The nanobody covers a largely helical surface of a lysozyme inhibitor LprI family protein from Pseudomonadota, together with two threonine-bearing loops beside the helices. Every structure here is computed, and each effect on binding is a model's assessment of the interface rather than a measurement.

The target's sequence is: MKRLLWLLLMASSSSMALDCNNATTTLDMNECAAQEQQVVEARLNEVYRNVMKHLEGNEDHYPEVRAKLLEGQRAWIKFREADCEAQYILHQDGTMRNLVHIGCMQSHAEQRIKSLQAFIGSD

The starting nanobody is: QVQLVESGGGLVQSGDSLRLSCTASGRTVRLLGMGWYRQAPGKRRELVADILIGGITNYADSVKGRFTISRDNTKDTVYLQMNSLKPEDTAVYYCNALAPSRLSNYWGKGTQVTVSS

This is the structural model for those sequences.
Amino acid sequence: MKRLLWLLLMASSSSMALDCNNATTTLDMNECAAQEQQVVEARLNEVYRNVMKHLEGNEDHYPEVRAKLLEGQRAWIKFREADCEAQYILHQDGTMRNLVHIGCMQSHAEQRIKSLQAFIGSD
Amino acid sequence: QVQLVESGGGLVQSGDSLRLSCTASGRTVRLLGMGWYRQAPGKRRELVADILIGGITNYADSVKGRFTISRDNTKDTVYLQMNSLKPEDTAVYYCNALAPSRLSNYWGKGTQVTVSS
Repeated sequence: MKRLLWLLLMASSSSMALDCNNATTTLDMNECAAQEQQVVEARLNEVYRNVMKHLEGNEDHYPEVRAKLLEGQRAWIKFREADCEAQYILHQDGTMRNLVHIGCMQSHAEQRIKSLQAFIGSD
Repeated sequence: QVQLVESGGGLVQSGDSLRLSCTASGRTVRLLGMGWYRQAPGKRRELVADILIGGITNYADSVKGRFTISRDNTKDTVYLQMNSLKPEDTAVYYCNALAPSRLSNYWGKGTQVTVSS
């Protein structure tokens, strides 16, 4: 009985560490932008949750404020999606179009974070 | 804030050459990419060519072999060498640039290129 030993040589591929201060290729630039987008989106979601938790307090008007804030957040998500798709289409076939879209999404998120934080600071 | 200024447009005959240039000014440190788009009356704005900071280029099929994009990163300037111009190349040519800060996108005011038969 010949036993074929298949030696799986795990070739360790040394991938170059991603340097977002010096990204020069489309692949690296898009990955760096996507990583920053994840950070900003996580912060947006955290700020939104914190504002909604603040509005669970005992003020008589807080239930109505929460309802309108939820409605506003859903509308803002749709607005951002449409606005940034328009920017993407304006750059069709360009190598920077994904970066333009990510930048648009991030800019809207940063502004929304500021708007949401005003609910915590107003009282 | 980045400002883009195009130059080199004009009226030429079919078969002629033109060289467009676009210079960025203001907070222009390390522009990730620069490029050229064009828009003829009643048509969509379309890519002509772009170039990333690393030197990777992309061209529209309609201009491959006739147009060449280059950039001078030390002057924040992008060039478009347009050879063998055709009447269908007639358009306003817009410079575009992407800054690393907040991935801010900028457009120039455009320069007219008119190619007569």

Residues are numbered sequentially along each chain, without an antibody numbering scheme. Each design mutates the template, meaning the best nanobody so far.

The first design makes Asn96Asp in CDR3, and predicted binding is sharply reduced. Asn96 hydrogen-bonds to the target's His91, whereas the aspartate variant cannot be placed reliably. The shapes are nearly identical, so the added charge or the lost hydrogen-bond donor is probably responsible.

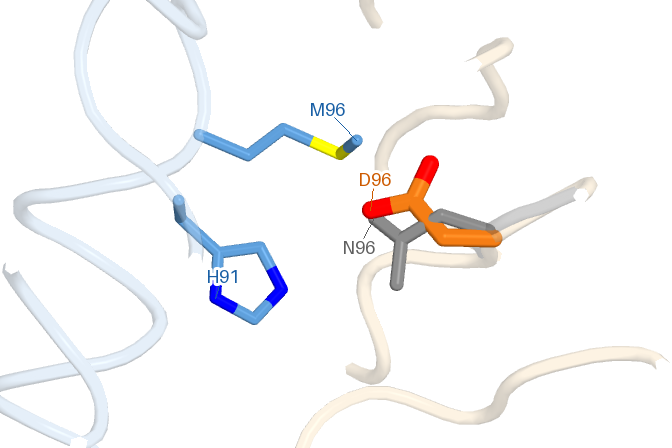
Asn96Asp laid onto the template's pose near the target's His91 and Met96, with the old side chain gray, the new one orange and target residues blue. Each close-up shows one of several predicted models, with close polar atoms joined by dashes; the text goes by what most predictions agree on, which may be fewer bonds.

With Leu103Trp, also in CDR3, predicted binding is improved. The leucine lies against the target's Ile102 and Gly103; the tryptophan reaches Cys32, Ala33 and Leu99 and hydrogen-bonds to Glu36. An indole seems to suit this patch, offering a broad nonpolar face and an NH for the carboxylate. Some contacts elsewhere lapse, notably with the target's Leu90, but this becomes the template.

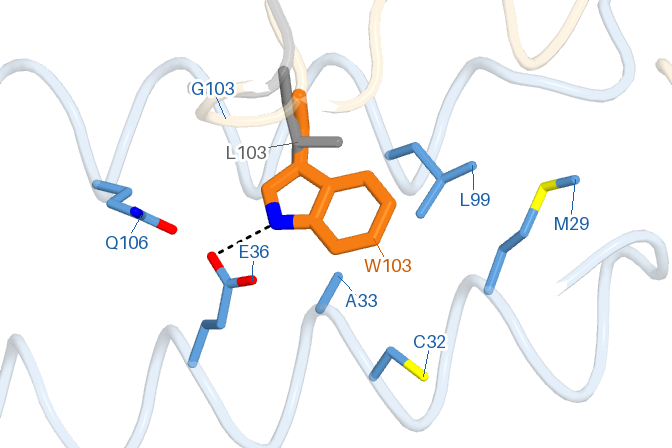
Leu103Trp among the target's Met29, Cys32, Ala33, Glu36 and Leu99.

Combining Asn58Leu in CDR2 with Leu98Phe and Trp103Asn in CDR3 greatly reduces predicted binding, and no dependable complex emerges. In the template, Asn58 hydrogen-bonds to the backbone of the target's Asp93, and Leu98 rests on its Met96 and Leu99. Losing the indole is a plausible cause, although the lost amide or the bulkier phenylalanine could also contribute.

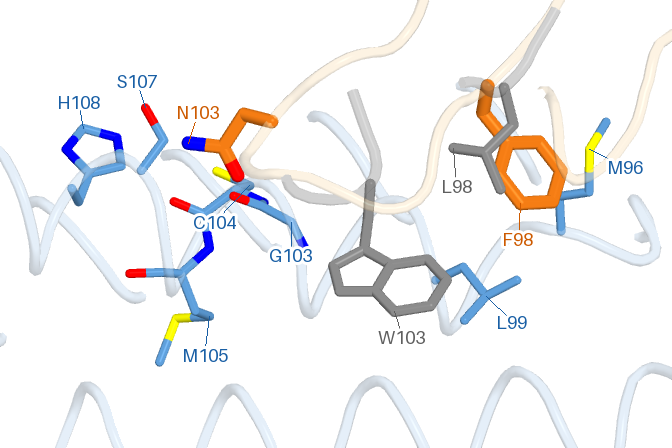
Trp103Asn and Leu98Phe laid onto the template's pose near the target's Met96, Leu99 and Gly103.

Asp50Gly in CDR2 brings a large reduction in predicted binding. Asp50 sits against the target's Thr95 and hydrogen-bonds to both its backbone and its hydroxyl. Glycine has no side chain to do this, and the docking becomes uncertain, suggesting that the aspartate anchors this target loop.

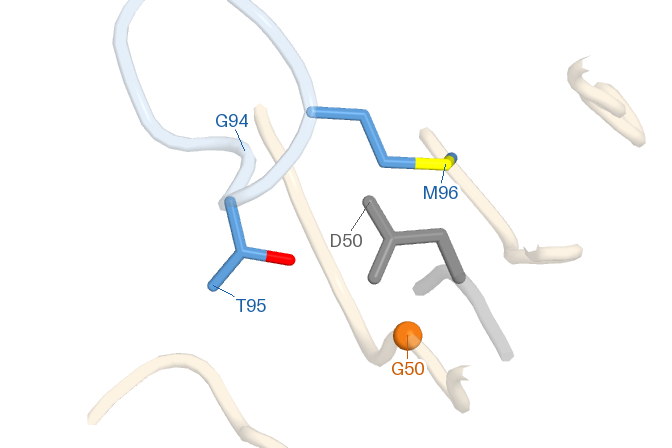
Asp50Gly beside the target's Gly94, Thr95 and Met96.

Leu52Ala trims another CDR2 side chain, and predicted binding is improved. Leucine contacts the target's Thr26, Thr95 and Met96, while alanine only grazes Thr24 and Met96. Meanwhile the nanobody's Asn58 settles against Thr95, and its Leu98 trades the target's Met96 for Val100. Less bulk may let the surfaces seat better, though the contacts alone don't explain the gain. Ala52 joins Trp103 in the template.

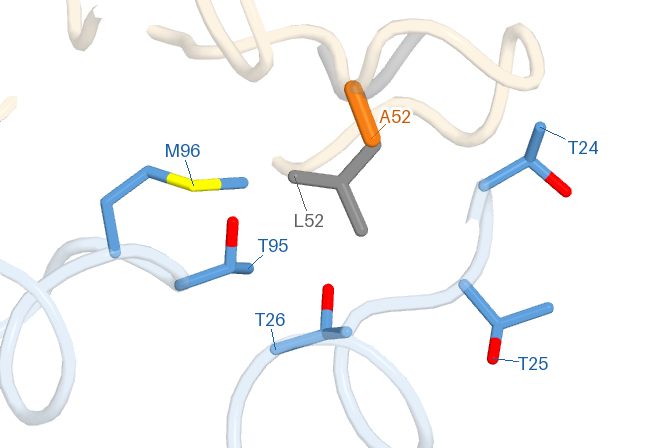
Leu52Ala near the target's Thr24, Thr26, Thr95 and Met96.

When Asp50Lys is paired with Arg102Ser and Asn105Ser in CDR3, predicted binding is heavily reduced and the orientation is unresolved. The charge facing the target's Thr95 is reversed, Arg102 can no longer form its salt bridge to the target's Glu110, and the side chain against its Val100 shrinks. Their separate costs cannot be read from this design.

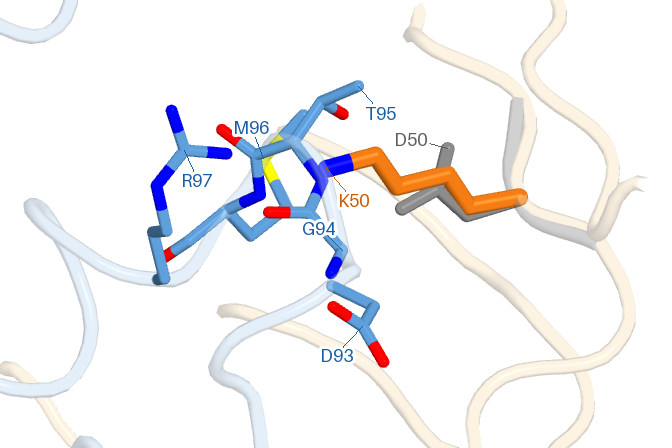
Asp50Lys laid onto the template's pose by the target's Asp93, Gly94, Thr95 and Met96.

Arg102Gly on its own strongly reduces predicted binding. The complex still forms in the model, but the packing and salt bridge with the target's Glu110 disappear, and glycine merely brushes its Gly103 and Gln106. Leu98 regains the target's Met96 without compensating. The arginine's reach and positive charge appear important here.

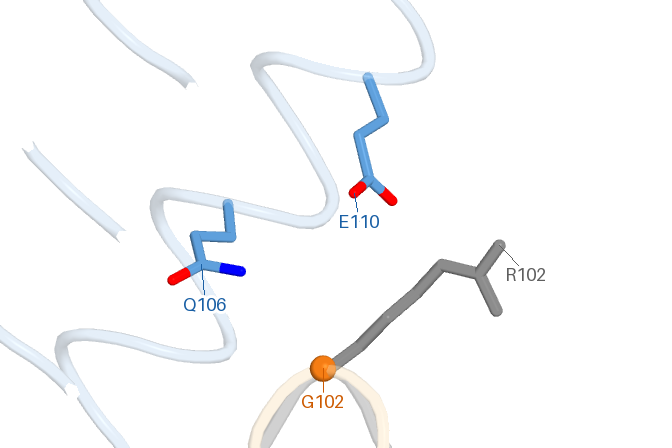
Arg102Gly near the target's Gln106 and Glu110.

Arg30Glu in CDR1, with Asn58Tyr and Arg102Tyr, leaves predicted binding much reduced, with no trustworthy placement. In the template, Arg30 hydrogen-bonds to the backbone of the target's Asn21 and Ala23 and lies on Asn22, while Asn58 touches Thr95. Tyrosine cannot replace the charge pairing with the target's Glu110, which could be enough, but the mutations are not separated.

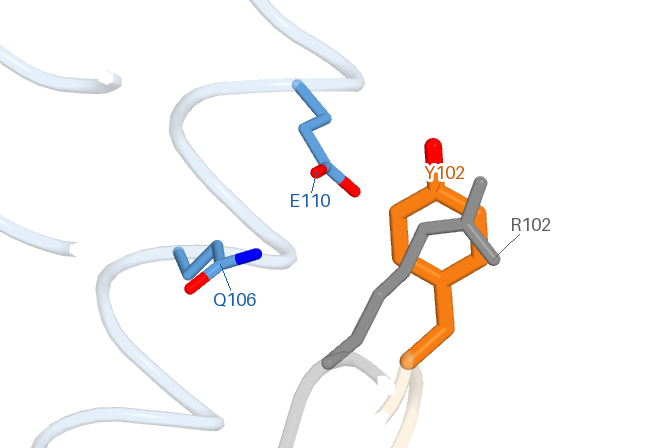
Arg102Tyr laid onto the template's pose near the target's Gln106 and Glu110.

The next design carries Arg30Lys, Asp50Glu and Arg102Thr, and predicted binding is severely reduced. The model finds no convincing arrangement. Glutamate keeps the charge but may overshoot the target's Thr95; since threonine also removes the salt bridge to its Glu110, that remains a guess.

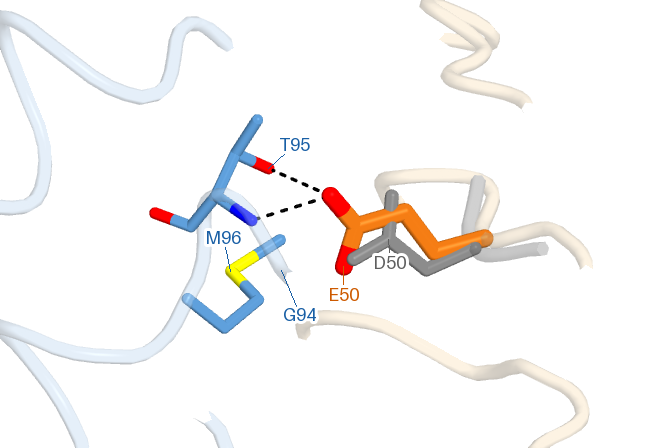
Asp50Glu beside the target's Gly94, Thr95 and Met96.

Under Asn96Val, predicted binding is reduced by a wide margin, and the docking is again unreliable. Valine's side chain cannot hydrogen-bond to the target's His91. Taken with the aspartate result, this suggests a preference for a neutral, polar amide.

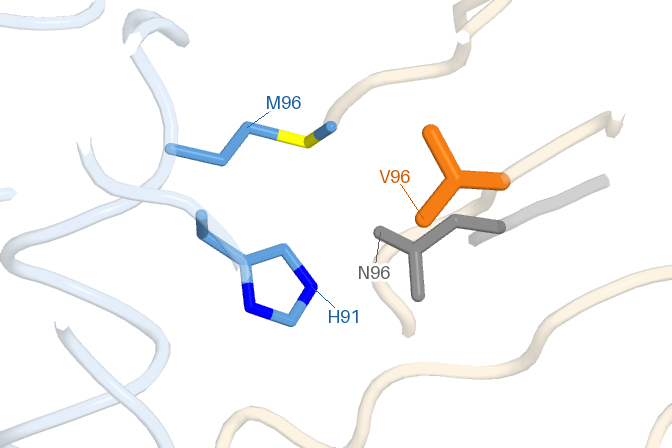
Asn96Val near the target's His91 and Met96.

Leu32Ala in CDR1, Arg102Lys and Trp103Asp together cause a steep reduction in predicted binding, leaving no credible complex. Alanine shortens the side chain resting on the target's Met29, and aspartate replaces the indole with a negative charge that might repel its Glu36. Whether lysine alone could stand in for Arg102 stays open.

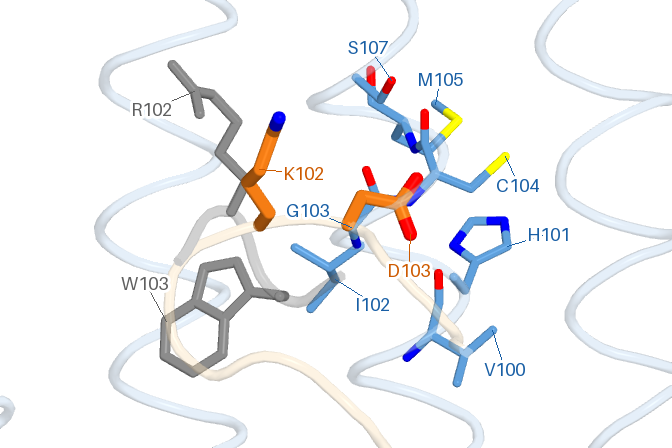
Trp103Asp and Arg102Lys laid onto the template's pose near the target's Val100, Gly103 and Ser107.

For Gly33Leu in CDR1 with Asp50Tyr and Trp103Asn, predicted binding is drastically reduced and the nanobody's position is uncertain. Gly33 only skims the target's Met96, and leucine may crowd it. The design also gives up both the carboxylate at the target's Thr95 and the indole, so the blame cannot be apportioned.

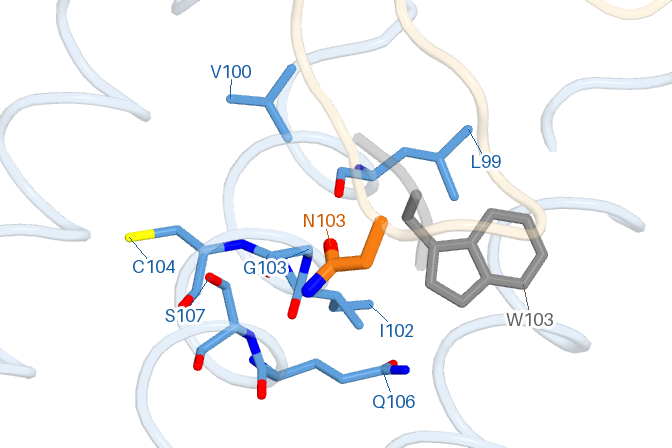
Trp103Asn laid onto the template's pose near the target's Leu99, Gly103 and Gln106.

Arg30His, Gly54Asn in CDR2 and Arg102Leu reduce predicted binding considerably. Asn54 gains a hydrogen bond to the backbone of the target's Thr24, but His30 holds no lasting contact. Leu102 makes only glancing contact around the target's Gln106 and Glu110. The missing salt bridge is a likely contributor, in line with Arg102Gly.

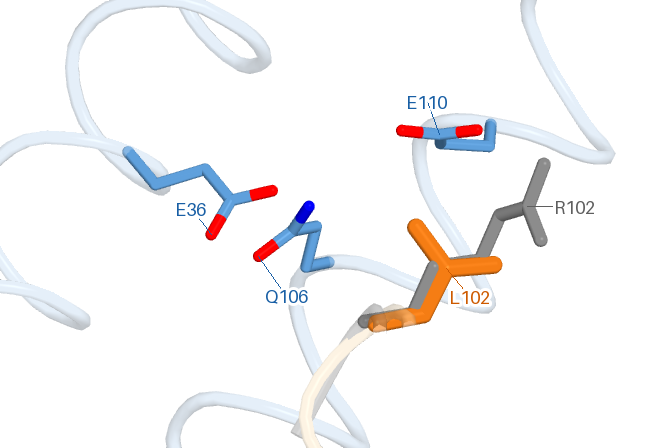
Arg102Leu near the target's Glu36, Gln106 and Glu110.

With Arg30Lys, Gly33Ala and Asn105Ser, predicted binding is improved. Lys30 lets go of the target, so the arginine's backbone hydrogen bonds seem dispensable in this setting. Ala33 sets its methyl against the target's Met96, and Ser105 keeps the contact with Val100 while hydrogen-bonding to His91. Elsewhere, framework Tyr37 hydrogen-bonds to the His91 backbone, Ile56 meets the target's Thr25, and Leu98 shifts from Val100 back to Met96. A snugger fit is plausible, but no single mutation can take the credit. All three enter the template.

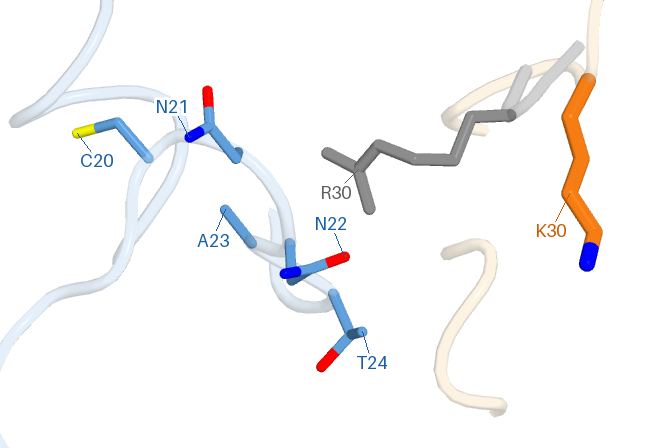
Arg30Lys beside the target's stretch from Cys20 to Thr24.

Leu32Glu, Ile56Met in CDR2 and Leu98Ile produce a pronounced reduction in predicted binding. Glu32 still touches the target's Met29, but brings a charge to a nonpolar partner. Met56 drifts off the target's Thr25, and Ile98 keeps Met96 while losing Leu99. Trp103 also loses the target's Met29 and Cys32, and Tyr37 its hydrogen bond, suggesting that the combination loosens the packing broadly.

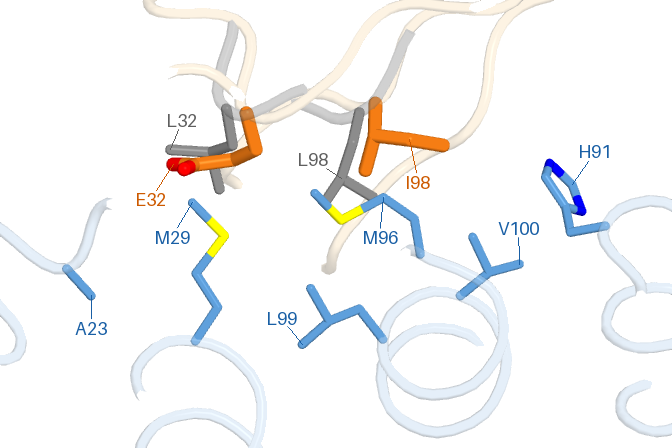
Leu98Ile and Leu32Glu near the target's Met29, Met96 and Leu99.

After Ile56Ser, predicted binding is essentially unchanged. Isoleucine leans on the target's Thr25 and serine hardly reaches it, so that contact appears to contribute little. The template keeps Ile56.

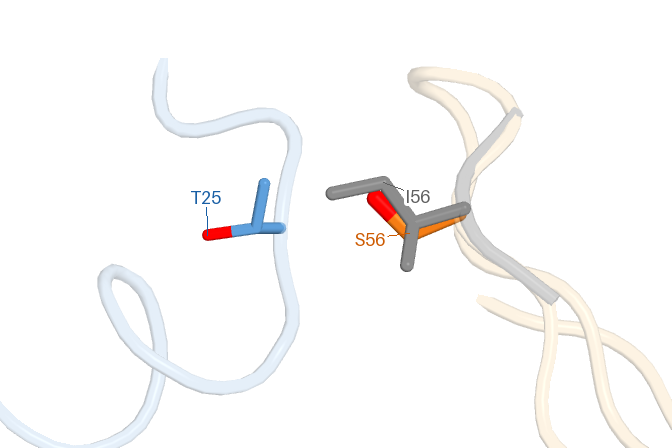
Ile56Ser next to the target's Thr25.

Trp103Leu restores the starting residue, and predicted binding is greatly reduced. In this template the indole spans the target's Met29, Cys32, Ala33, Glu36, Leu99 and Gly103 and hydrogen-bonds to Glu36. With leucine there is no reliable docking, although the starting nanobody docked with it. The other mutations may have increased the dependence on tryptophan.

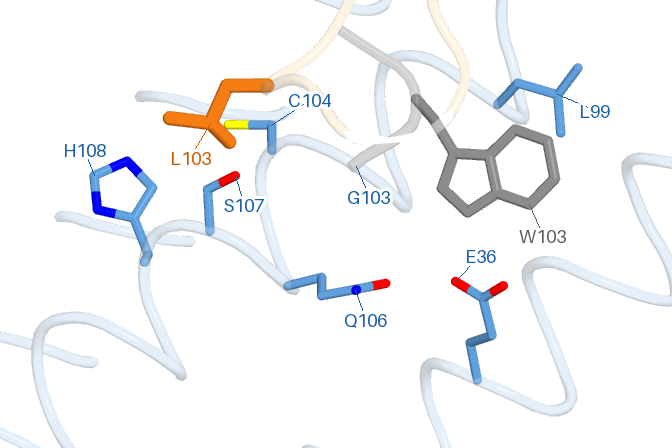
Trp103Leu laid onto the template's pose near the target's Glu36, Leu99 and Gly103.

The best design overall carries Arg30Lys, Gly33Ala, Leu52Ala, Leu103Trp and Asn105Ser. Its predicted binding is greatly improved over the start, though the modelled interface is only moderately confident.

Its sequence is: QVQLVESGGGLVQSGDSLRLSCTASGRTVKLLAMGWYRQAPGKRRELVADIAIGGITNYADSVKGRFTISRDNTKDTVYLQMNSLKPEDTAVYYCNALAPSRWSSYWGKGTQVTVSS

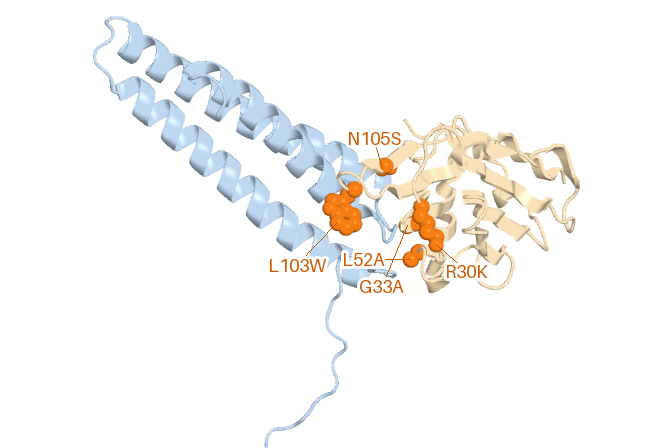
The whole final complex, with the target pale blue, the nanobody pale orange and the side chains that differ from the start as orange spheres.

For this target, the predictions favor tryptophan at nanobody position 103, covering the nonpolar patch around the target's Ala33 and Leu99 and bonding to Glu36. They favor arginine at 102 for the target's Glu110, and aspartate at 50 for its Thr95. Asparagine is preferred at 96, near the target's His91, although that hydrogen bond is not evident in the final model. Framework Tyr37 and Trp107 also lie against His91.

Around these, the predictions favor small side chains: alanine at 52 and, supported only as part of a combination, alanine at 33 and serine at 105. Leucines at 32 and 98 supply nonpolar contact with the target's Met29, Met96 and Leu99, though neither is tested alone. Position 56 tolerates serine, and Arg30 can be given up. The changes to avoid, as modelled, are removing the charged side chain at 50 or 102, putting aspartate or valine at 96, and shrinking the tryptophan at 103.